Biochemist: The site on this nuclear transport factor 2 family protein from Promicromonospora mixes small helical side chains, hydrophobic strand residues and scattered charges. How does a nanobody cover the greasy parts while satisfying the polar ones?

The target: MTTQDMTPQSSTTDNTSIISAAFTALTETGDVDAVARVLTEDFAHHRPDGTSRTKAEWLAAVRGSLEHIDGMEVTVLHLLADGDQVMLHSRRRLPTGPEITVVDIMRFEDGLIAEAWELIEPTKEADAHLTWWA

The starting nanobody: QVKLQESGGGLVQPGESLTLSCAVSVRISELLFMGWYRQAPGKQREMVASISLKGFRMYLDSVKGRFTVSRDNTKNTVKLQMNSLKPEDTAIYYCNAVADEDDKFPAYWGQGTQVTVSS

Co-folded model of the target and the binder:
Amino acid sequence: MTTQDMTPQSSTTDNTSIISAAFTALTETGDVDAVARVLTEDFAHHRPDGTSRTKAEWLAAVRGSLEHIDGMEVTVLHLLADGDQVMLHSRRRLPTGPEITVVDIMRFEDGLIAEAWELIEPTKEADAHLTWWA
Amino acid sequence: QVKLQESGGGLVQPGESLTLSCAVSVRISELLFMGWYRQAPGKQREMVASISLKGFRMYLDSVKGRFTVSRDNTKNTVKLQMNSLKPEDTAIYYCNAVADEDDKFPAYWGQGTQVTVSS
Repeated sequence: MTTQDMTPQSSTTDNTSIISAAFTALTETGDVDAVARVLTEDFAHHRPDGTSRTKAEWLAAVRGSLEHIDGMEVTVLHLLADGDQVMLHSRRRLPTGPEITVVDIMRFEDGLIAEAWELIEPTKEADAHLTWWA
Repeated sequence: QVKLQESGGGLVQPGESLTLSCAVSVRISELLFMGWYRQAPGKQREMVASISLKGFRMYLDSVKGRFTVSRDNTKNTVKLQMNSLKPEDTAIYYCNAVADEDDKFPAYWGQGTQVTVSS
């Protein structure tokens, strides 16, 4: 049996482990090529401002960020899957920089990431947002 | 194609330690990722700890500082050292790996091993 099991349940759980592997490879060695291989050719990254990046544009941005994320520590708060989507909720800390809380939502097609949405909140700046609810 | 076999589960008291082990049927240097997930009754499977090919480790916030993931390339095993165990750590623990097979990234899972911490 050489073919992948195609059931939805097996696919959603597999997707969380694929995300963990890609994220670990990037943060450990800056291995952008490993990340590129888990993306579809028509991958799109959607920013909070409503703009989007193609696969090539996003990988170029990631490659340009490697110096800045060197030594980044990551703590997983939640890693959840539902259908073909995975949500990673993490706290990321740079050695000398700010701590941020990030939510990444990724949609999968056939074991590869086809779309991603990213929300980032600098933990230091969160108090400014909290006054909205007062 | 990749077979994973967990061992080391059992029943323990709060504050005690366990070591889980995962035997792997291929060289672990051929895997992009190895990790441990757990699933408690009525809950979704959650990531617990992961270790990359070069030894970078990630942990779930609730186990950080208590659990340590490691691997032994010579014995082809991945281990999870679980210290200061709490009742909320009770779950079936699954070994997980992701391979790189001709531009496909299949995930593989073991059968699971039960860890029970008395309440």

Structural biologist: We can compare substitutions in the nanobody, numbered sequentially along its chain. All structures, and all verdicts on whether binding rises, falls or holds, are computed rather than measured.

Biochemist: Take M58A with D100M. In CDR2, Met58 packs on target Phe23, and in CDR3, Asp100 forms a salt bridge with target Arg37.

Structural biologist: The result is a poorer predicted binder, with no reliable pose. Losing either the hydrophobic reach or the charge could be responsible.

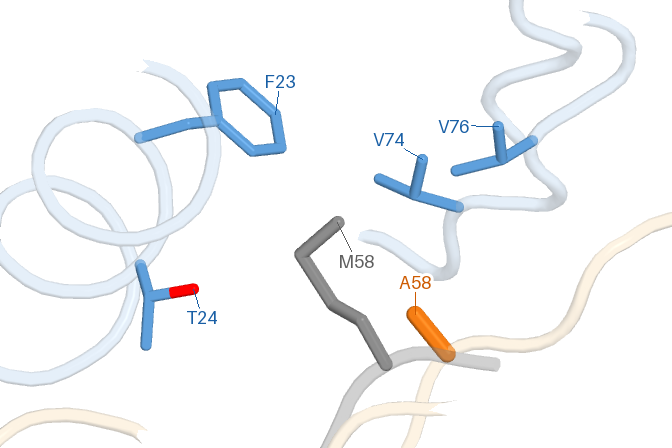
M58A beside target Phe23, Thr24, Val74 and Val76, with the old side chain gray, the new one orange and target residues blue. The close-ups each come from a single predicted structure, whose polar contacts are dashed; the text counts only contacts that most of the models share.

Biochemist: And K54L? This CDR2 lysine lies against target Glu28 and Thr29, its backbone hydrogen-bonding to Glu28.

Structural biologist: Leucine makes a poorer predicted binder, and its placement is uncertain. A positive charge near the glutamate may matter.

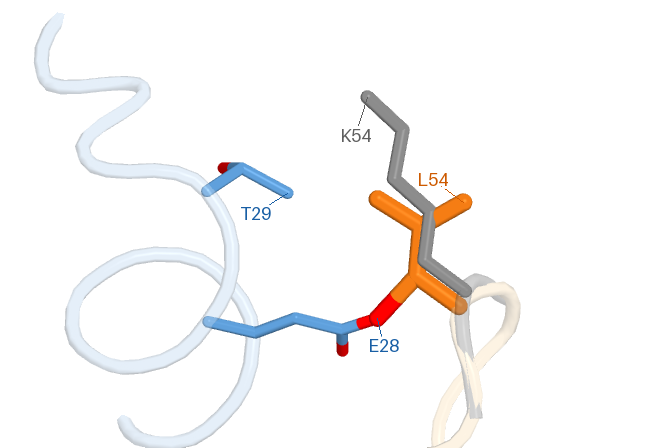
K54L with target Glu28 and Thr29.

Biochemist: What about K54S with M58F, at those same contacts with target Glu28, Thr29 and Phe23?

Structural biologist: That is a far poorer predicted binder, again without a dependable structure. Serine drops the charge, and a rigid ring may fit less well than flexible methionine. We keep the starting sequence.

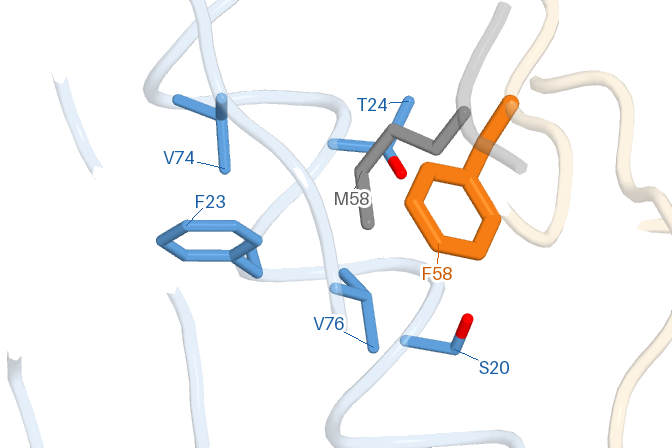
M58F among target Ser20, Phe23, Thr24, Val74 and Val76.

Biochemist: V98A trims a CDR3 valine resting on target Ser17 and Ala21.

Structural biologist: It is a comparable predicted binder and is not kept. Alanine only grazes those residues and binder Gly55 loses its bond to target Glu28, but binder Leu32 and Phe105 gain packing on the helix, perhaps compensating.

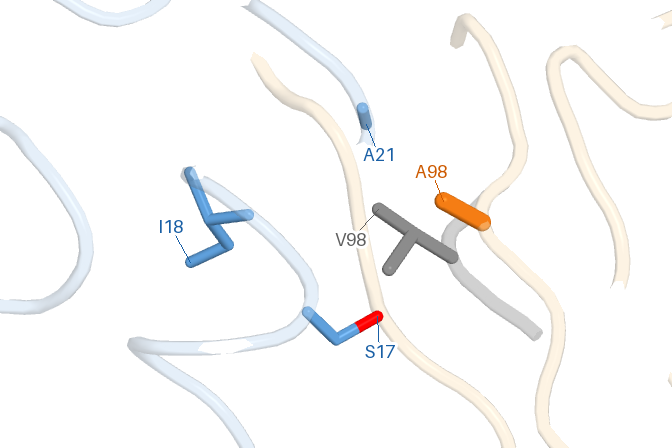
V98A near target Ser17, Ile18 and Ala21.

Biochemist: Consider L32I with L53P. Leu32 in CDR1 has no steady contact, and Leu53 in CDR2 just brushes target Glu28.

Structural biologist: Together they give a better predicted binder, which becomes the working design. Ile32 packs on target Ala21, while Pro53 still only brushes Glu28. The added packing or a stiffer loop could explain it.

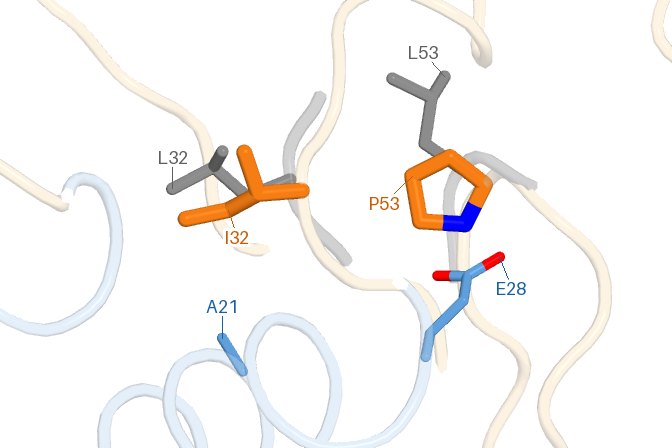
L32I and L53P with target Ala21 and Glu28.

Biochemist: N96Y and F105D are both in CDR3. Asn96 hydrogen-bonds to target Ser17, and Phe105 packs on target Arg37 and Val38.

Structural biologist: This design is a much poorer predicted binder, and no clear pose emerges. Tyrosine may crowd the helix, or aspartate may be costly to bury against valine.

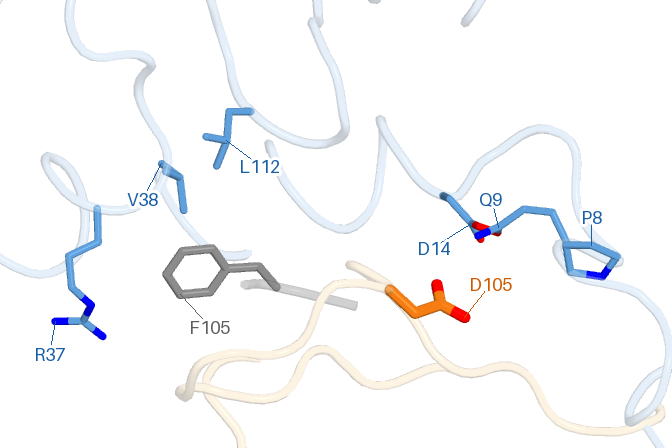
F105D, laid onto the earlier design's pose, with target residues including Arg37, Val38 and Leu112.

Biochemist: What does S52R do? In CDR2, Ser52 hydrogen-bonds to target Glu28.

Structural biologist: It yields a far poorer predicted binder that cannot be placed with confidence. Arginine complements glutamate in charge, but there is probably too little room.

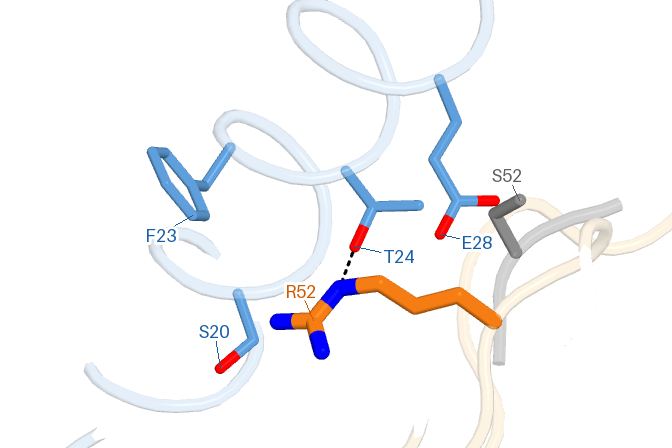
S52R near target Ser20, Phe23, Thr24 and Glu28.

Biochemist: And S52Q with F105Y, changing that bond to target Glu28 and the ring on target Arg37 and Val38?

Structural biologist: Also a far poorer predicted binder, with its orientation unresolved. Glutamine could meet the same crowding, though the tyrosine hydroxyl may contribute.

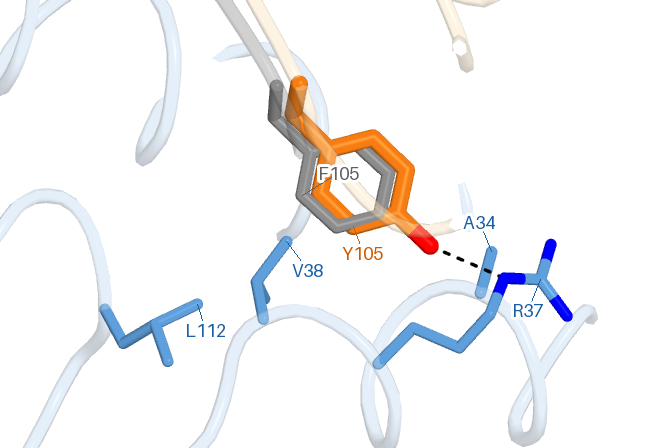
F105Y with target Ala34, Arg37, Val38 and Leu112.

Biochemist: D100S with F105G replaces the salt bridge to target Arg37 and the ring against Arg37 and Val38.

Structural biologist: A poorer predicted binder results. Ser100 has no lasting contact, and Gly105 hardly reaches target Ile18. Charge pairing and hydrophobic cover go together here, so their costs cannot be separated.

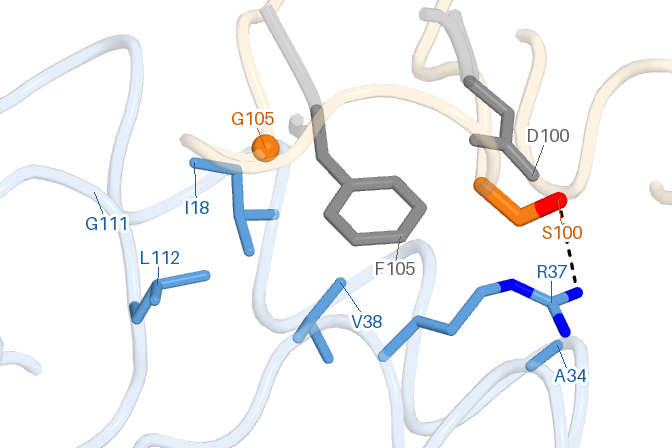
F105G and D100S with target residues including Ile18, Arg37 and Val38.

Biochemist: How about M58Q alone? In the working design, Met58 packs on target Ser20, Phe23 and Val74.

Structural biologist: Glutamine makes a far poorer predicted binder, with no trustworthy pose. It is about as long as methionine, so the likely trouble is a polar amide in a mostly hydrophobic patch.

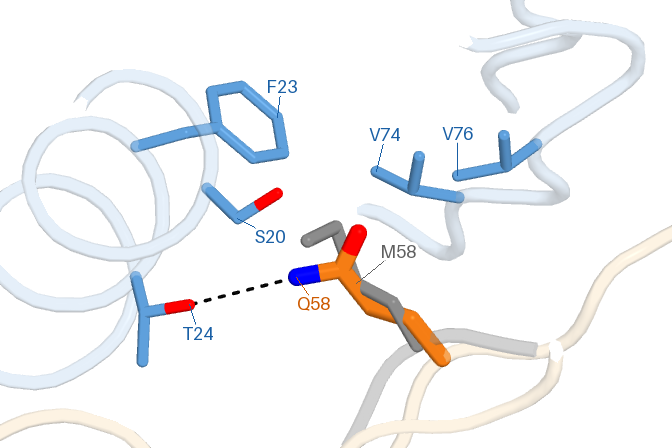
M58Q among target Ser20, Phe23, Thr24, Val74 and Val76.

Biochemist: S52G removes the side chain that hydrogen-bonds to target Glu28.

Structural biologist: This is a far better predicted binder and our new working design. Gly52 makes only glancing contact with target Thr24 and Glu28, but binder Met58 gains packing on target Val76, and binder Asp103 on target Arg37. Extra room or backbone freedom may let the loop seat better, outweighing the lost bond.

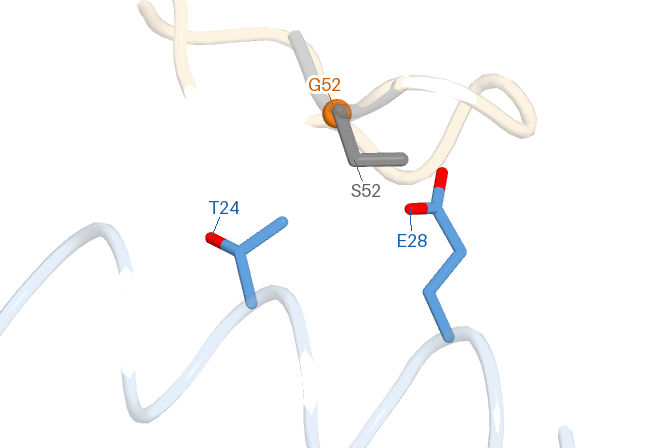
S52G beside target Thr24 and Glu28.

Biochemist: Now K104R with A107P, in CDR3. Lys104 holds no steady contact, and Ala107 sits on target Asp14.

Structural biologist: The pair makes a better predicted binder, so the working design takes both. Arg104 forms a salt bridge with target Asp110, hydrogen-bonds to its backbone and packs on target Leu112. Pro107 covers target Ile18 as well as Asp14. Binder Asp102 replaces Asp103 as a partner for target Arg37. Either substitution could supply the gain.

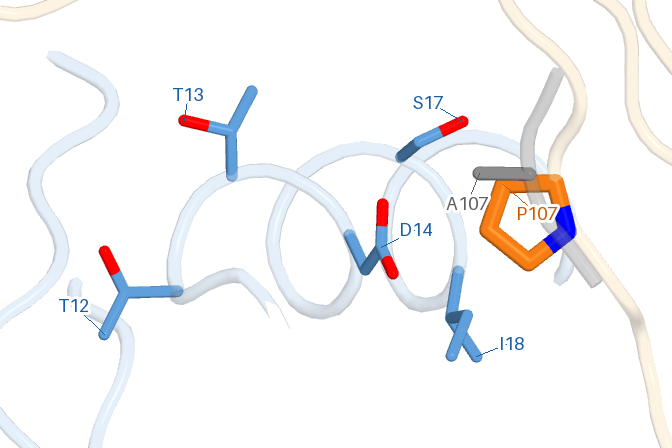
A107P with target residues including Asp14, Ser17 and Ile18.

Biochemist: And D103F? That CDR3 aspartate now only skims target Arg37, Val38 and Leu112.

Structural biologist: It is about as good a predicted binder, and Asp103 stays. The ring packs on target Ile18, Ala22, Arg37 and Val38, but binder Asp100 loses its salt bridge, and binder Ile32 and Val98 lose some packing. Gains and losses seem to cancel.

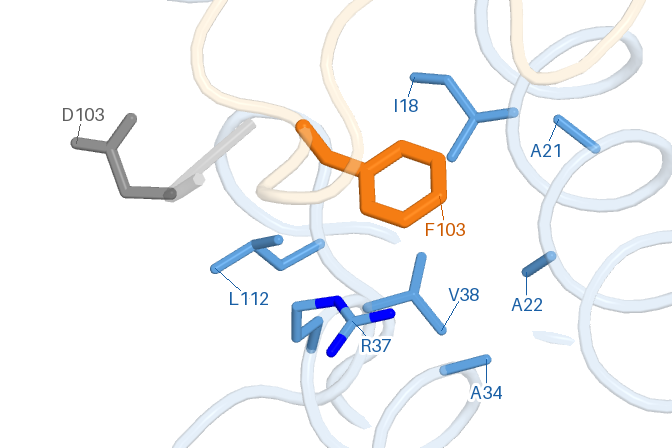
D103F, with the old binder laid onto the new pose, near target residues including Ile18, Ala22, Arg37 and Val38.

Biochemist: Take F33I with P53R. Phe33 in CDR1 covers target Ser20 and Ala21, and Pro53 now packs on target Glu28.

Structural biologist: Neither a better nor a poorer predicted binder, so it is set aside. Ile33 covers the same residues, and Arg53 bonds to Glu28 through its backbone. That may offset the loss of binder Asn96's hydrogen bond and binder Asp102's salt bridge.

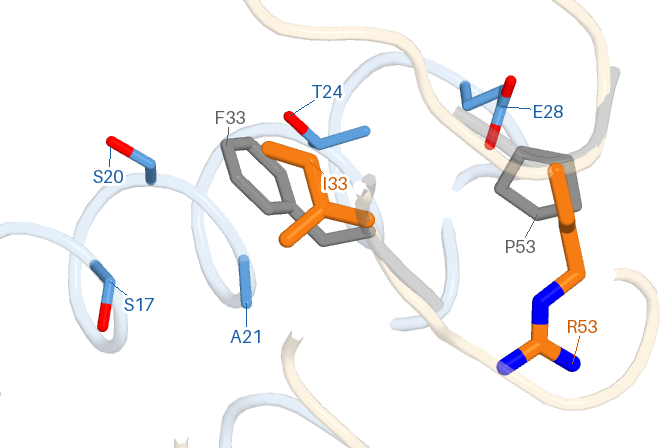
F33I and P53R with target Ser17, Ser20, Ala21, Thr24 and Glu28.

Biochemist: What of F33M with G52D? Phe33 lies on target Ser20 and Ala21, with Gly52 lightly touching target Thr24 and Glu28.

Structural biologist: They produce a far poorer predicted binder. Met33 retains only Ala21. Asp52 presses on Thr24 and Glu28, bringing like charges together, and binder Lys54 and Gly55 lose their backbone bonds to Glu28. Repulsion and crowding are plausible causes, though Met33 may share the cost.

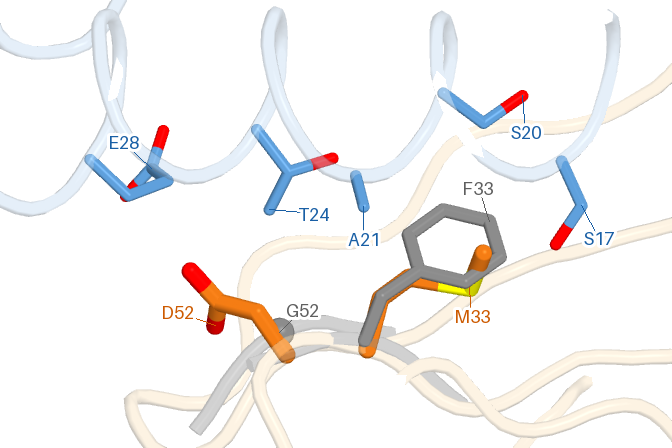
F33M and G52D with target Ser17, Ser20, Ala21, Thr24 and Glu28.

Biochemist: Suppose F33I comes with D100E, changing the cover on target Ser20 and Ala21 and the salt bridge to target Arg37.

Structural biologist: Then we have a poorer predicted binder. Glu100 keeps the bridge and Ile33 adds target Thr24, while binder Pro53, Met58 and Asn96 lose contacts. Isoleucine was tolerated alongside Arg53, so the longer acid may be the problem, but the contacts do not settle it.

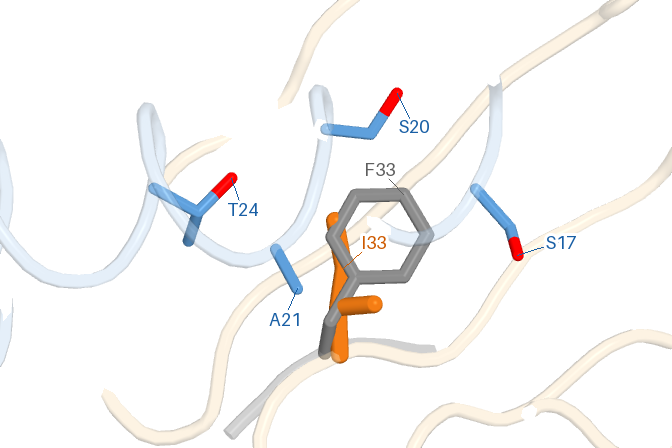
F33I with target Ser17, Ser20, Ala21 and Thr24.

Biochemist: And F56T with Y59V, around CDR2? Phe56 packs on target Phe23, Thr24, Thr27, Glu28 and Val74, its backbone bonding to Glu28. Tyr59 pairs backbone to backbone with target Val76.

Structural biologist: The combination is a poorer predicted binder. The backbone bonds survive and Thr56 adds a hydrogen bond to Glu28, but it touches nothing else. Losing the ring's broad packing is the likelier cause, although Val59 is not tested alone.

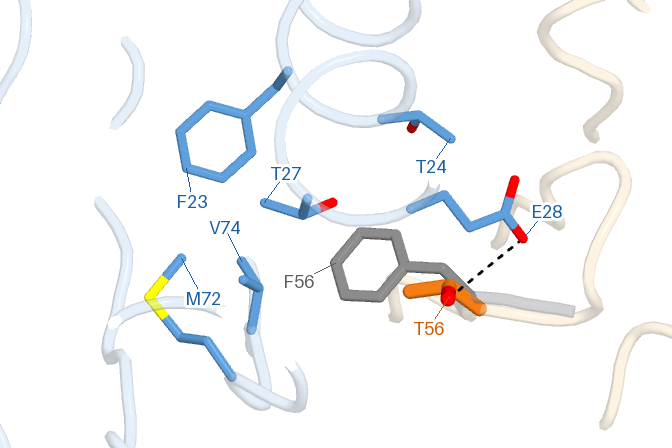
F56T among target Phe23, Thr24, Thr27, Glu28, Met72 and Val74.

Biochemist: I32V shortens the CDR1 side chain on target Ala21.

Structural biologist: Valine gives an equivalent predicted binder, so isoleucine remains. Val32 still packs on Ala21, suggesting the extra carbon matters little. Binder Asp103 takes over Asp102's salt bridge to target Arg37.

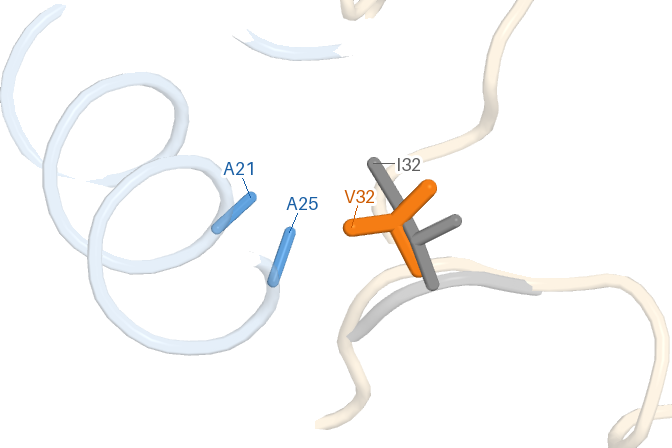
I32V near target Ala21 and Ala25.

Biochemist: Which design is best overall?

Structural biologist: The one carrying L32I, S52G, L53P, K104R and A107P. It is a far better predicted binder than the start, with a confidently modelled interface.

Its sequence: QVKLQESGGGLVQPGESLTLSCAVSVRISELIFMGWYRQAPGKQREMVASIGPKGFRMYLDSVKGRFTVSRDNTKNTVKLQMNSLKPEDTAIYYCNAVADEDDRFPPYWGQGTQVTVSS

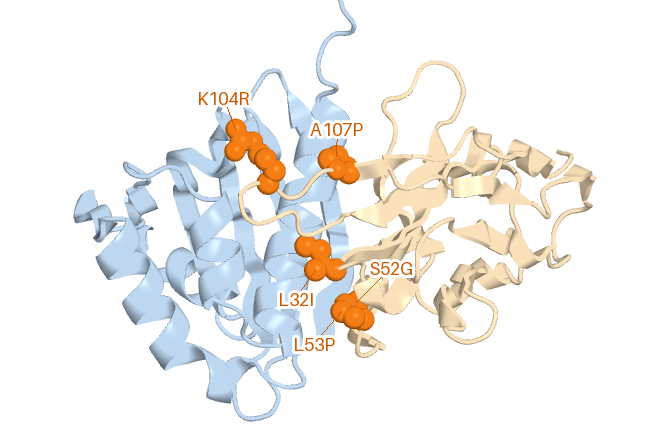
The final complex, with the target pale blue, the binder pale orange and side chains that differ from the start as orange spheres.

Biochemist: So what does this target want from a binder?

Structural biologist: The predictions favor glycine at binder position 52, leaving the CDR2 backbone to bond with target Glu28, with Lys54 alongside. They favor hydrophobic Phe56 and Met58 over target Phe23 and Val74, and Phe105 against target Val38 and nearby alanines. Isoleucine or valine at binder position 32 suits target Ala21. Charges pair at the edges, binder Asp100 and a neighboring aspartate with target Arg37, and binder Arg104 with target Asp110. Prolines at binder positions 53 and 107 fit, though neither is isolated.

Binder Tyr37 and Trp109 hold the target's first helix, and the backbones of binder Tyr59 and Asp61 pair with target Val76, but only position 59 among these is varied. The predictions argue against bulk or negative charge at binder position 52, a polar side chain at 58, and designs that give up Lys54 or the rings at 56 and 105.